# Mutating a minibinder against antibiotic biosynthesis monooxygenase

The target is antibiotic biosynthesis monooxygenase from Gammaproteobacteria.

Target sequence: MIRVIYEWQVKRENLQEFSEAWEQTTVLVREMYQGAFGSTLLQDGLKVDHLLTIARWSSEEDWRNFWSSDNPPEVTKMSKLGNLVSIKIYEELGNHISK

Starting binder sequence: MELREGETEEERREREARELLDDIELAIQLIKKLEKLIKDAMENLKSEEAKKAIKEIIKQAAEEFKNVPSEPWSIALFIARAYRKVREVAQAAQ

All structures and outcomes here are computed estimates that only experiments could confirm.

## Step 1: K33I

With K33I, in the binder's first helix, the design scores below the starting sequence, which remains the incumbent. The binder's Lys33 rests against target Met32, hydrogen-bonds to Tyr33 and forms a salt bridge with Glu74. Isoleucine trades these for a contact with target Pro73. Lysine probably suits this mixed surface because it combines a nonpolar stem with a charged tip.

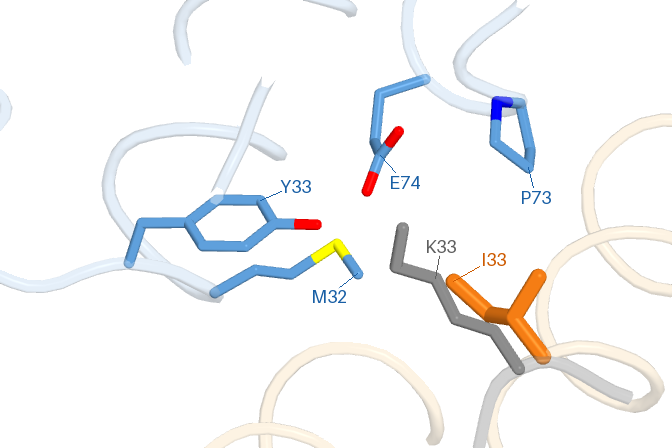
K33I is shown with the old side chain in gray, the new one in orange, and target Met32, Tyr33, Pro73 and Glu74 in blue. Throughout, dashed lines are the polar contacts of just the one model drawn; the description keeps to bonds found in a majority of the models.

## Step 2: R15Y and R84I

Together, R15Y and R84I are expected to reduce affinity greatly, and neither is kept. In the incumbent, Arg15 in the first helix only grazes target Glu17, while Arg84 in the third lies against target Glu31 and Met32. The mutant cannot be placed reliably on the target, so its contacts cannot tell us which mutation does the damage.

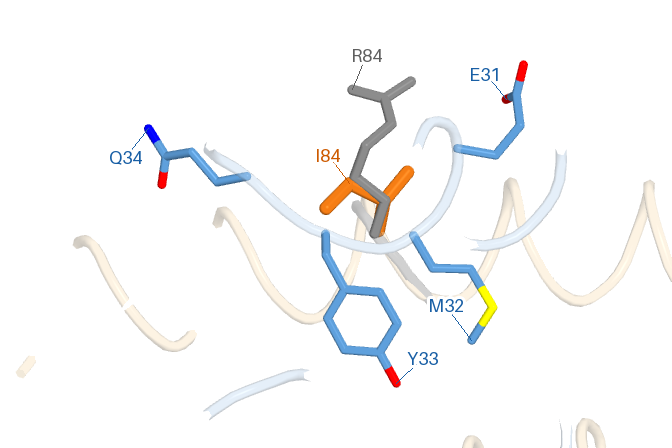
R84I is shown with target Glu31, Met32, Tyr33 and Gln34.

## Step 3: E19A and L77V

The pair E19A and L77V scores about level with the incumbent and is set aside. Alanine removes a negative charge in the first helix that sits close to the target's negative Glu20. In the third helix, Leu77 meets target Glu31, whereas the shorter valine only brushes target Val27 and Leu28. Relief of repulsion may offset lost packing, or both changes may matter little.

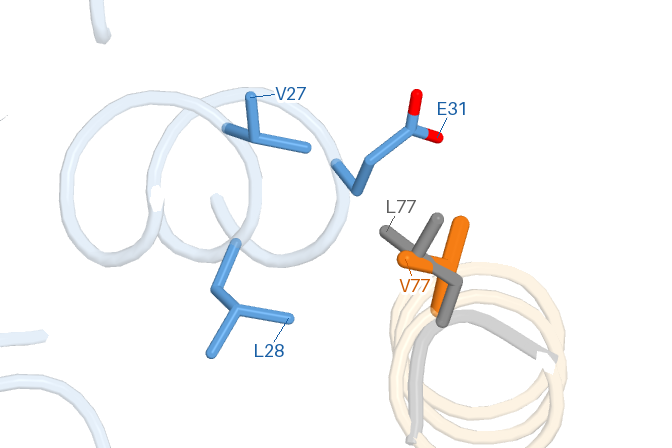
L77V appears alongside target Val27, Leu28 and Glu31.

## Step 4: R84K

R84K is expected to leave affinity much the same, so the incumbent stands. Like arginine, lysine lies against target Glu31 and Met32, and it adds a hydrogen bond to the backbone of target Arg30. One long, positive side chain seems able to replace the other, with no evident benefit from the extra bond.

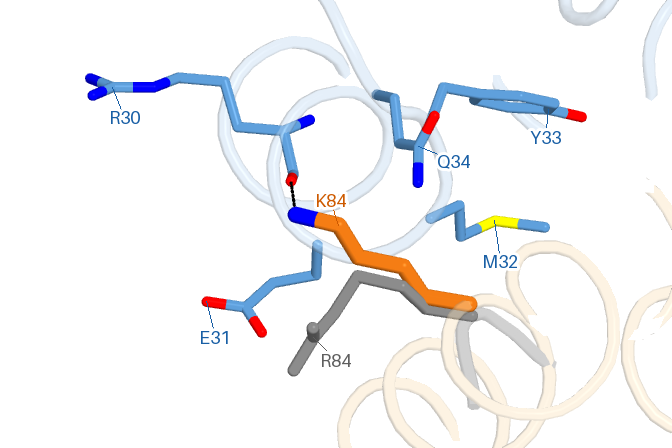
R84K is drawn with target Arg30, Glu31, Met32, Tyr33 and Gln34.

## Step 5: R84M

By the score, R84M is roughly equal to the incumbent, and it is not adopted. Methionine preserves the packing against target Glu31 and Met32 and extends it to Tyr33 and Gln34. Positive charge therefore appears dispensable here. Arginine, lysine and methionine are all long and flexible, unlike the branched isoleucine of step 2, although that mutation was not tested alone.

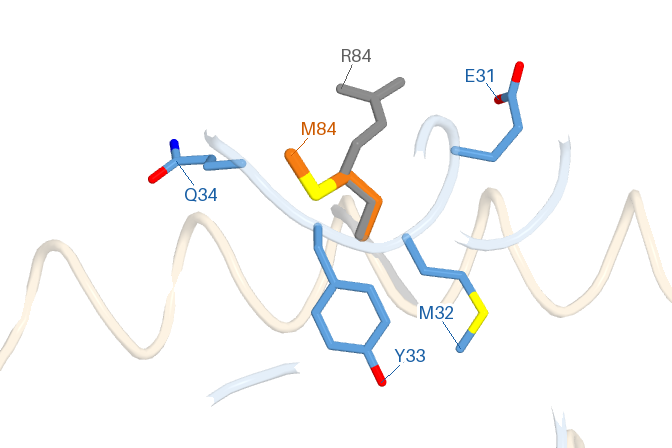
R84M is seen beside target Glu31, Met32, Tyr33 and Gln34.

## Step 6: R4Y and A80F

A design carrying R4Y and A80F scores far below the incumbent and is discarded. The binder's Arg4, in a loop, touches target Gln16 and pairs with Glu20, while its Ala80, in the third helix, sits against target Met32. No trustworthy arrangement emerges for the mutant complex. Phenylalanine may be too large for the space alanine occupies, but this step cannot separate the two mutations.

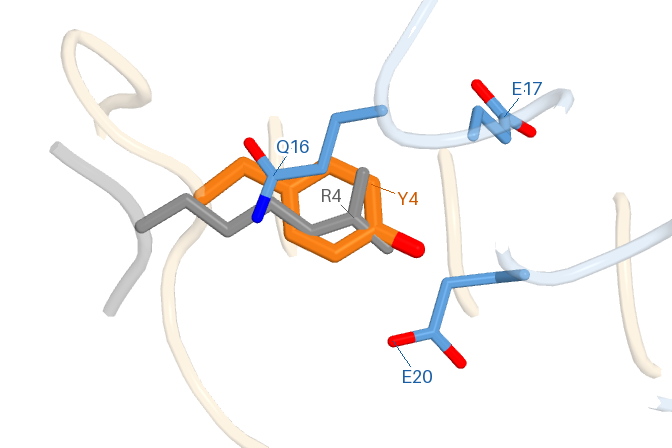
R4Y is shown with target Gln16, Glu17 and Glu20.

## Step 7: R15H

R15H makes no appreciable difference to the score, and the incumbent stays. Histidine gives up arginine's faint contact with target Glu17. The binder's Arg4 also loses its hold on target Gln16 and Glu20, which suggests that neither arginine contributes much in this design.

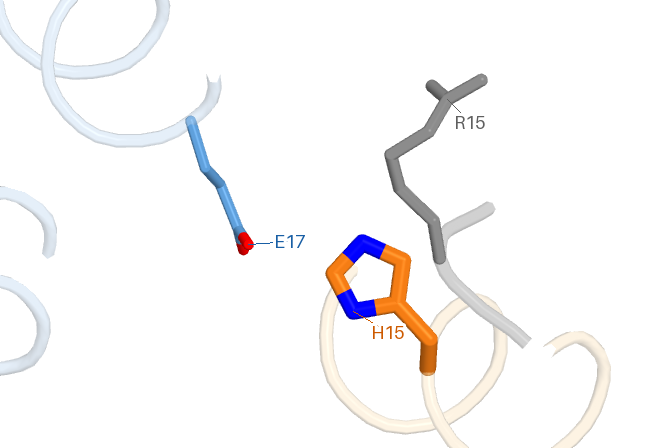
R15H is pictured with target Glu17.

## Step 8: E19R

E19R is expected to enhance affinity, and this design becomes the incumbent. Where glutamate places a like charge near target Glu20, arginine forms salt bridges with both Glu17 and Glu20 and lies along Glu17. Turning repulsion into attraction is the likely source of the gain. Elsewhere, binder Leu30 picks up target Pro73, while binder Arg4 lets go of target Gln16 and Glu20.

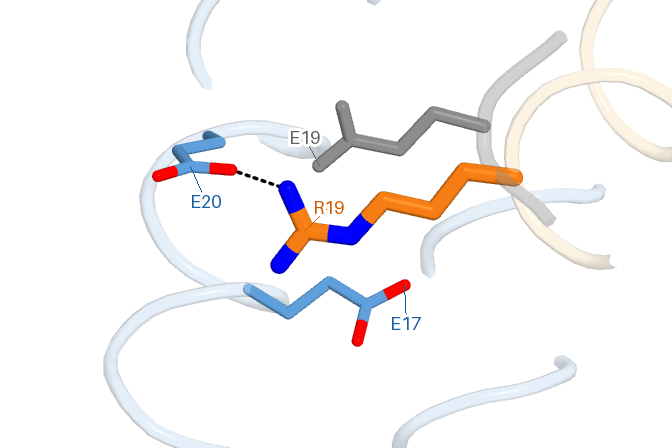
E19R is shown with target Glu17 and Glu20.

## Step 9: R19K and A80F

Combining R19K with A80F gives what is expected to be a much weaker binder, so both are dropped. The modelled complex is too uncertain to show what replaces the salt bridges of binder Arg19 or the contact of binder Ala80 with target Met32. Lysine preserves the positive charge, and A80F also featured in the collapse at step 6, so suspicion falls on the bulky ring, without proof.

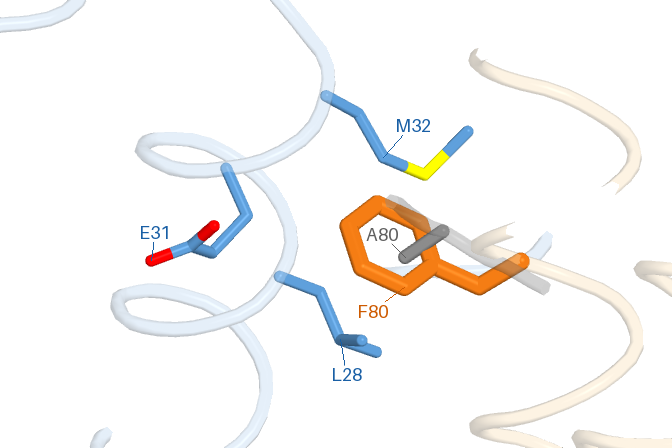
A80F appears with target Leu28, Glu31 and Met32.

## Step 10: Q29I

Q29I, in the first helix, is inferior by the score and is not retained. Both side chains touch target Pro73, but isoleucine cannot make glutamine's hydrogen bond to target Thr76. Binder Glu25 also loses a salt bridge with target Lys80, and binder Leu30 comes away from target Pro73 and Glu74. New contacts from the binder's Arg84 and Arg87 apparently fail to compensate.

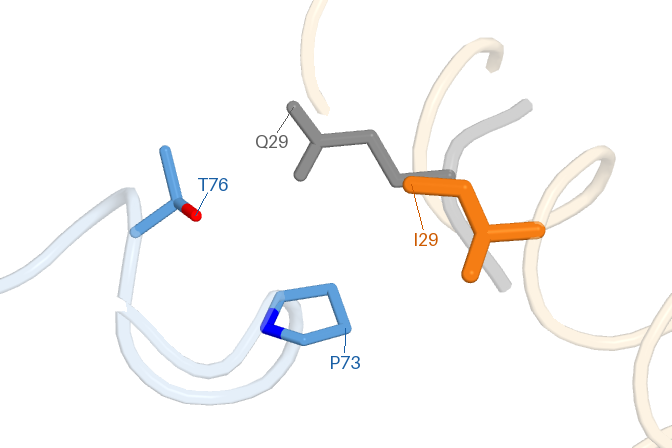
Q29I is drawn beside target Pro73 and Thr76.

## Step 11: D22L and A80L

With D22L and A80L, the design scores far below the incumbent, which is unchanged. Binder Asp22, in the first helix, rests against target Lys77 and pairs with target Lys80. Leucine there removes a complementary charge, while leucine at binder position 80 adds bulk near target Met32. Either could be harmful, and the mutant yields no dependable binding geometry to decide between them.

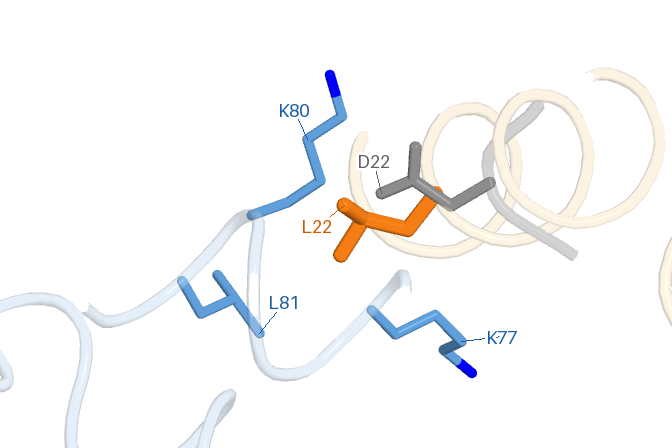
D22L is shown with target Lys77, Lys80 and Leu81.

## Step 12: R4Y and R19N

R4Y with R19N is superior by the score, and both mutations enter the incumbent. The binder's Arg4 had only skimmed target Glu13 and Glu17, but tyrosine lies across Gln16, Glu17 and Glu20 and hydrogen-bonds to Glu20. Binder Asn19 exchanges arginine's salt bridges for a hydrogen bond to target Lys77. In addition, binder Arg15 settles against target Glu17, and binder Arg84 pairs with target Glu31.

The tyrosine may take over the acidic patch that Arg19 vacates, though this step alone cannot divide the credit. Its acceptance here also points toward A80F as the problem in step 6.

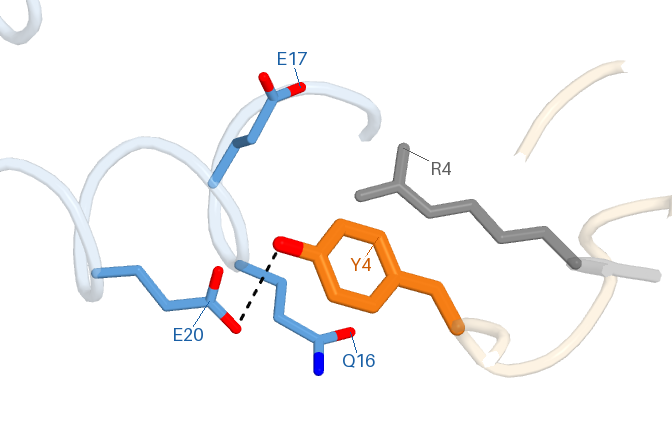
R4Y is shown with target Gln16, Glu17 and Glu20, with the old binder superimposed on the new pose.

## Step 13: K33Q and R81H

K33Q and R81H together are expected to reduce affinity and are left behind. Glutamine keeps lysine's contact with target Pro73 but loses those with Met32, Tyr33 and Glu74. In the third helix, histidine still touches target Glu31, with a hydrogen bond in place of arginine's salt bridge. Each mutation removes a positive charge beside a target glutamate, so either could contribute.

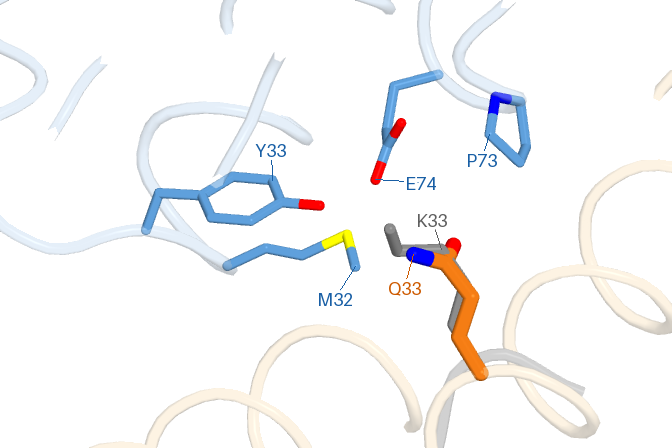
K33Q is seen with target Met32, Tyr33, Pro73 and Glu74.

## Step 14: L37A and A80G

The design with L37A and A80G scores above the incumbent and replaces it. Position 37, in the binder's first helix, has no persistent target contact before or after. Glycine at 80 only grazes target Glu31 and Met32, where alanine pressed against Met32. Around it, binder Leu77 gains target Leu28, binder Tyr83 gains target Tyr33, and binder Arg84 hydrogen-bonds to the backbone of target Arg30.

Smaller side chains may let the third helix settle more snugly, but neither mutation is isolated. The gain comes even though binder Lys33 loses its bonds to target Tyr33 and Glu74, and binder Arg84 its salt bridge with target Glu31.

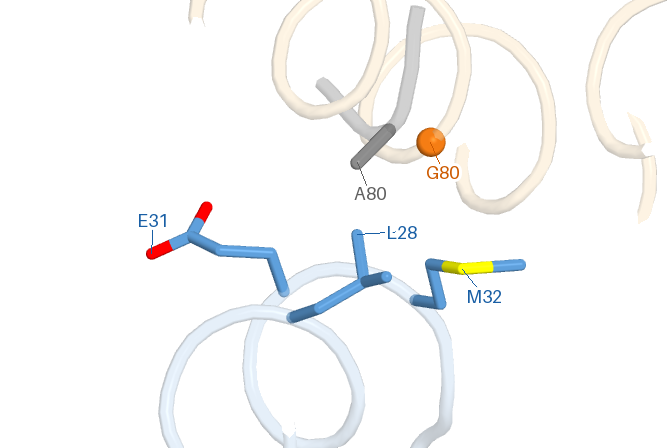
A80G is pictured with target Leu28, Glu31 and Met32.

## Step 15: Y4R and G80A

The reversions Y4R and G80A are expected to make a weaker binder, so the incumbent keeps Tyr4 and Gly80. Arginine still touches target Gln16 and Glu17, but replaces tyrosine's packing and hydrogen bond at Glu20 with a salt bridge. Alanine regains target Met32. Binder Lys33 recovers its polar bonds, while binder Leu26 and Leu77 lose target Pro73 and Leu28, respectively. Lost packing may outweigh the recovered charge pairs.

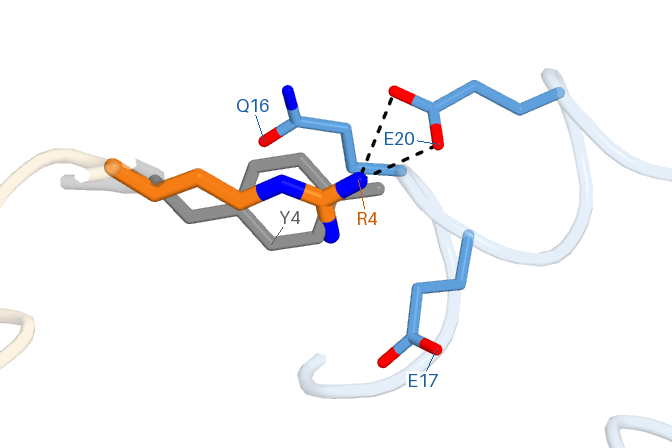
Y4R is drawn with target Gln16, Glu17 and Glu20.

## Step 16: L30I

L30I, in the first helix, scores on a par with the incumbent and is not carried forward. Isoleucine keeps the contacts with target Leu28 and Met32 but loses Glu74, while binder Lys33 and Arg84 gain contacts with target Tyr33. This hydrophobic patch seems to accept either isomer.

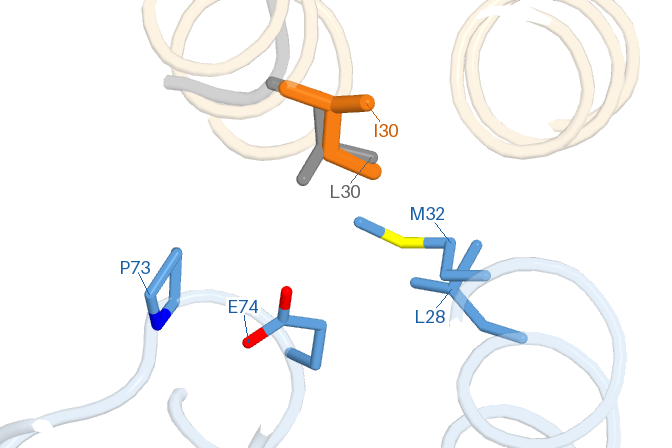
L30I appears with target Leu28, Met32, Pro73 and Glu74.

## Step 17: L77G and Y83R

By the score, L77G with Y83R is inferior, and the incumbent holds. Glycine hardly reaches target Leu28, which leucine had covered. Arginine at 83, also in the third helix, offers a hydrogen bond to target Tyr33 in place of the ring's packing against Met32 and Tyr33. Binder Leu30 and Lys33 lose packing too. Both mutations strip nonpolar contact, a plausible cause, and glycine may also loosen the helix.

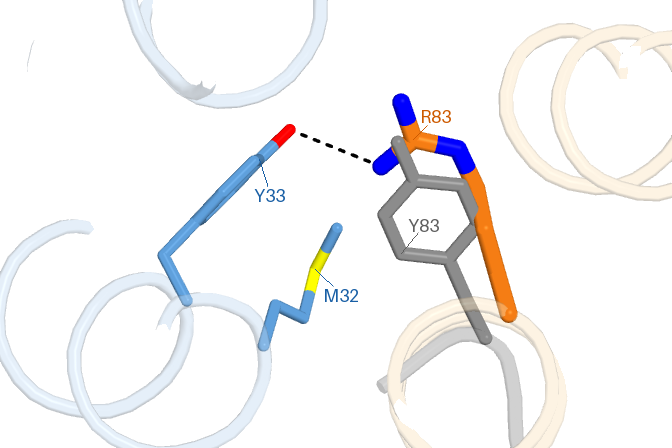
Y83R is shown beside target Met32 and Tyr33.

## Step 18: Y4R

On its own, Y4R is expected to reduce affinity, so tyrosine stays. Arginine touches target Gln16 and forms a salt bridge with Glu20, but lacks the ring's packing against Glu17 and Glu20. This isolates the value of binder Tyr4, whose broad contact and hydrogen bond appear to be worth more than a charge pair. It also means that step 15 cannot establish a separate benefit for binder Gly80.

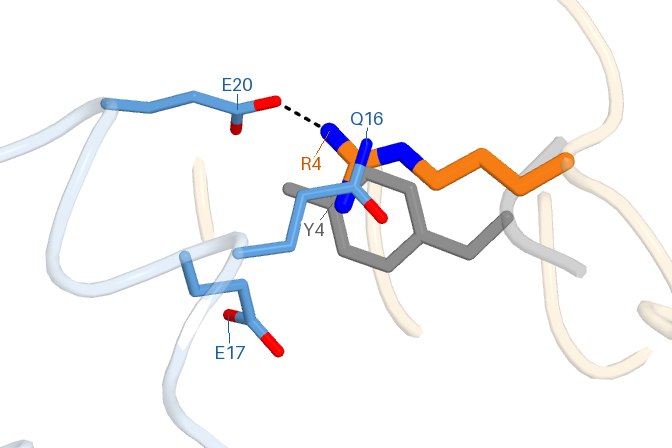
Y4R is seen alongside target Gln16, Glu17 and Glu20.

## The resulting design: R4Y, E19N, L37A and A80G

The best design is the incumbent from step 14, which is expected to be a much stronger binder than the starting sequence and has a confidently predicted interface.

Final binder sequence: MELYEGETEEERREREARNLLDDIELAIQLIKKLEKAIKDAMENLKSEEAKKAIKEIIKQAAEEFKNVPSEPWSIALFIGRAYRKVREVAQAAQ

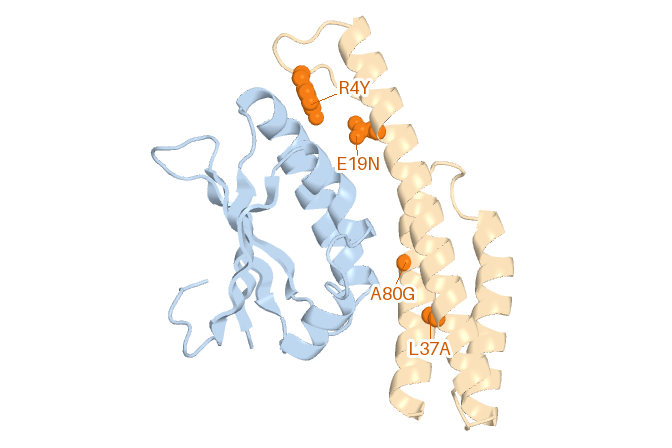
The whole final complex is shown with the target in pale blue, the binder in pale orange and the side chains that differ from the start as orange spheres.

## What this target wants from a binder

The predictions favor a nonpolar center, with binder Leu26, Leu30, Trp73, Leu77 and Tyr83 covering the target surface around Leu28, Met32, Tyr33 and Pro73. Isoleucine serves about as well at binder position 30. Position 80 appears to need glycine or alanine, while position 84 accepts a long, flexible side chain, positive or neutral.

Around that center, the favored design matches charges: binder Asp22 and Asp23 face target Lys80 and Lys77, and binder Arg18 and Arg81 face target Glu17 and Glu31. On the binder, tyrosine is preferred to arginine at position 4, and Gln29 and Lys33 are each preferred to isoleucine. Position 19 does well with arginine, or with asparagine when Tyr4 is present.

The predictions argue against an acidic residue at binder position 19, near target Glu20. On the less direct evidence of paired mutations, they also discourage bulk at binder position 80 and the removal of packing at positions 77 and 83 together.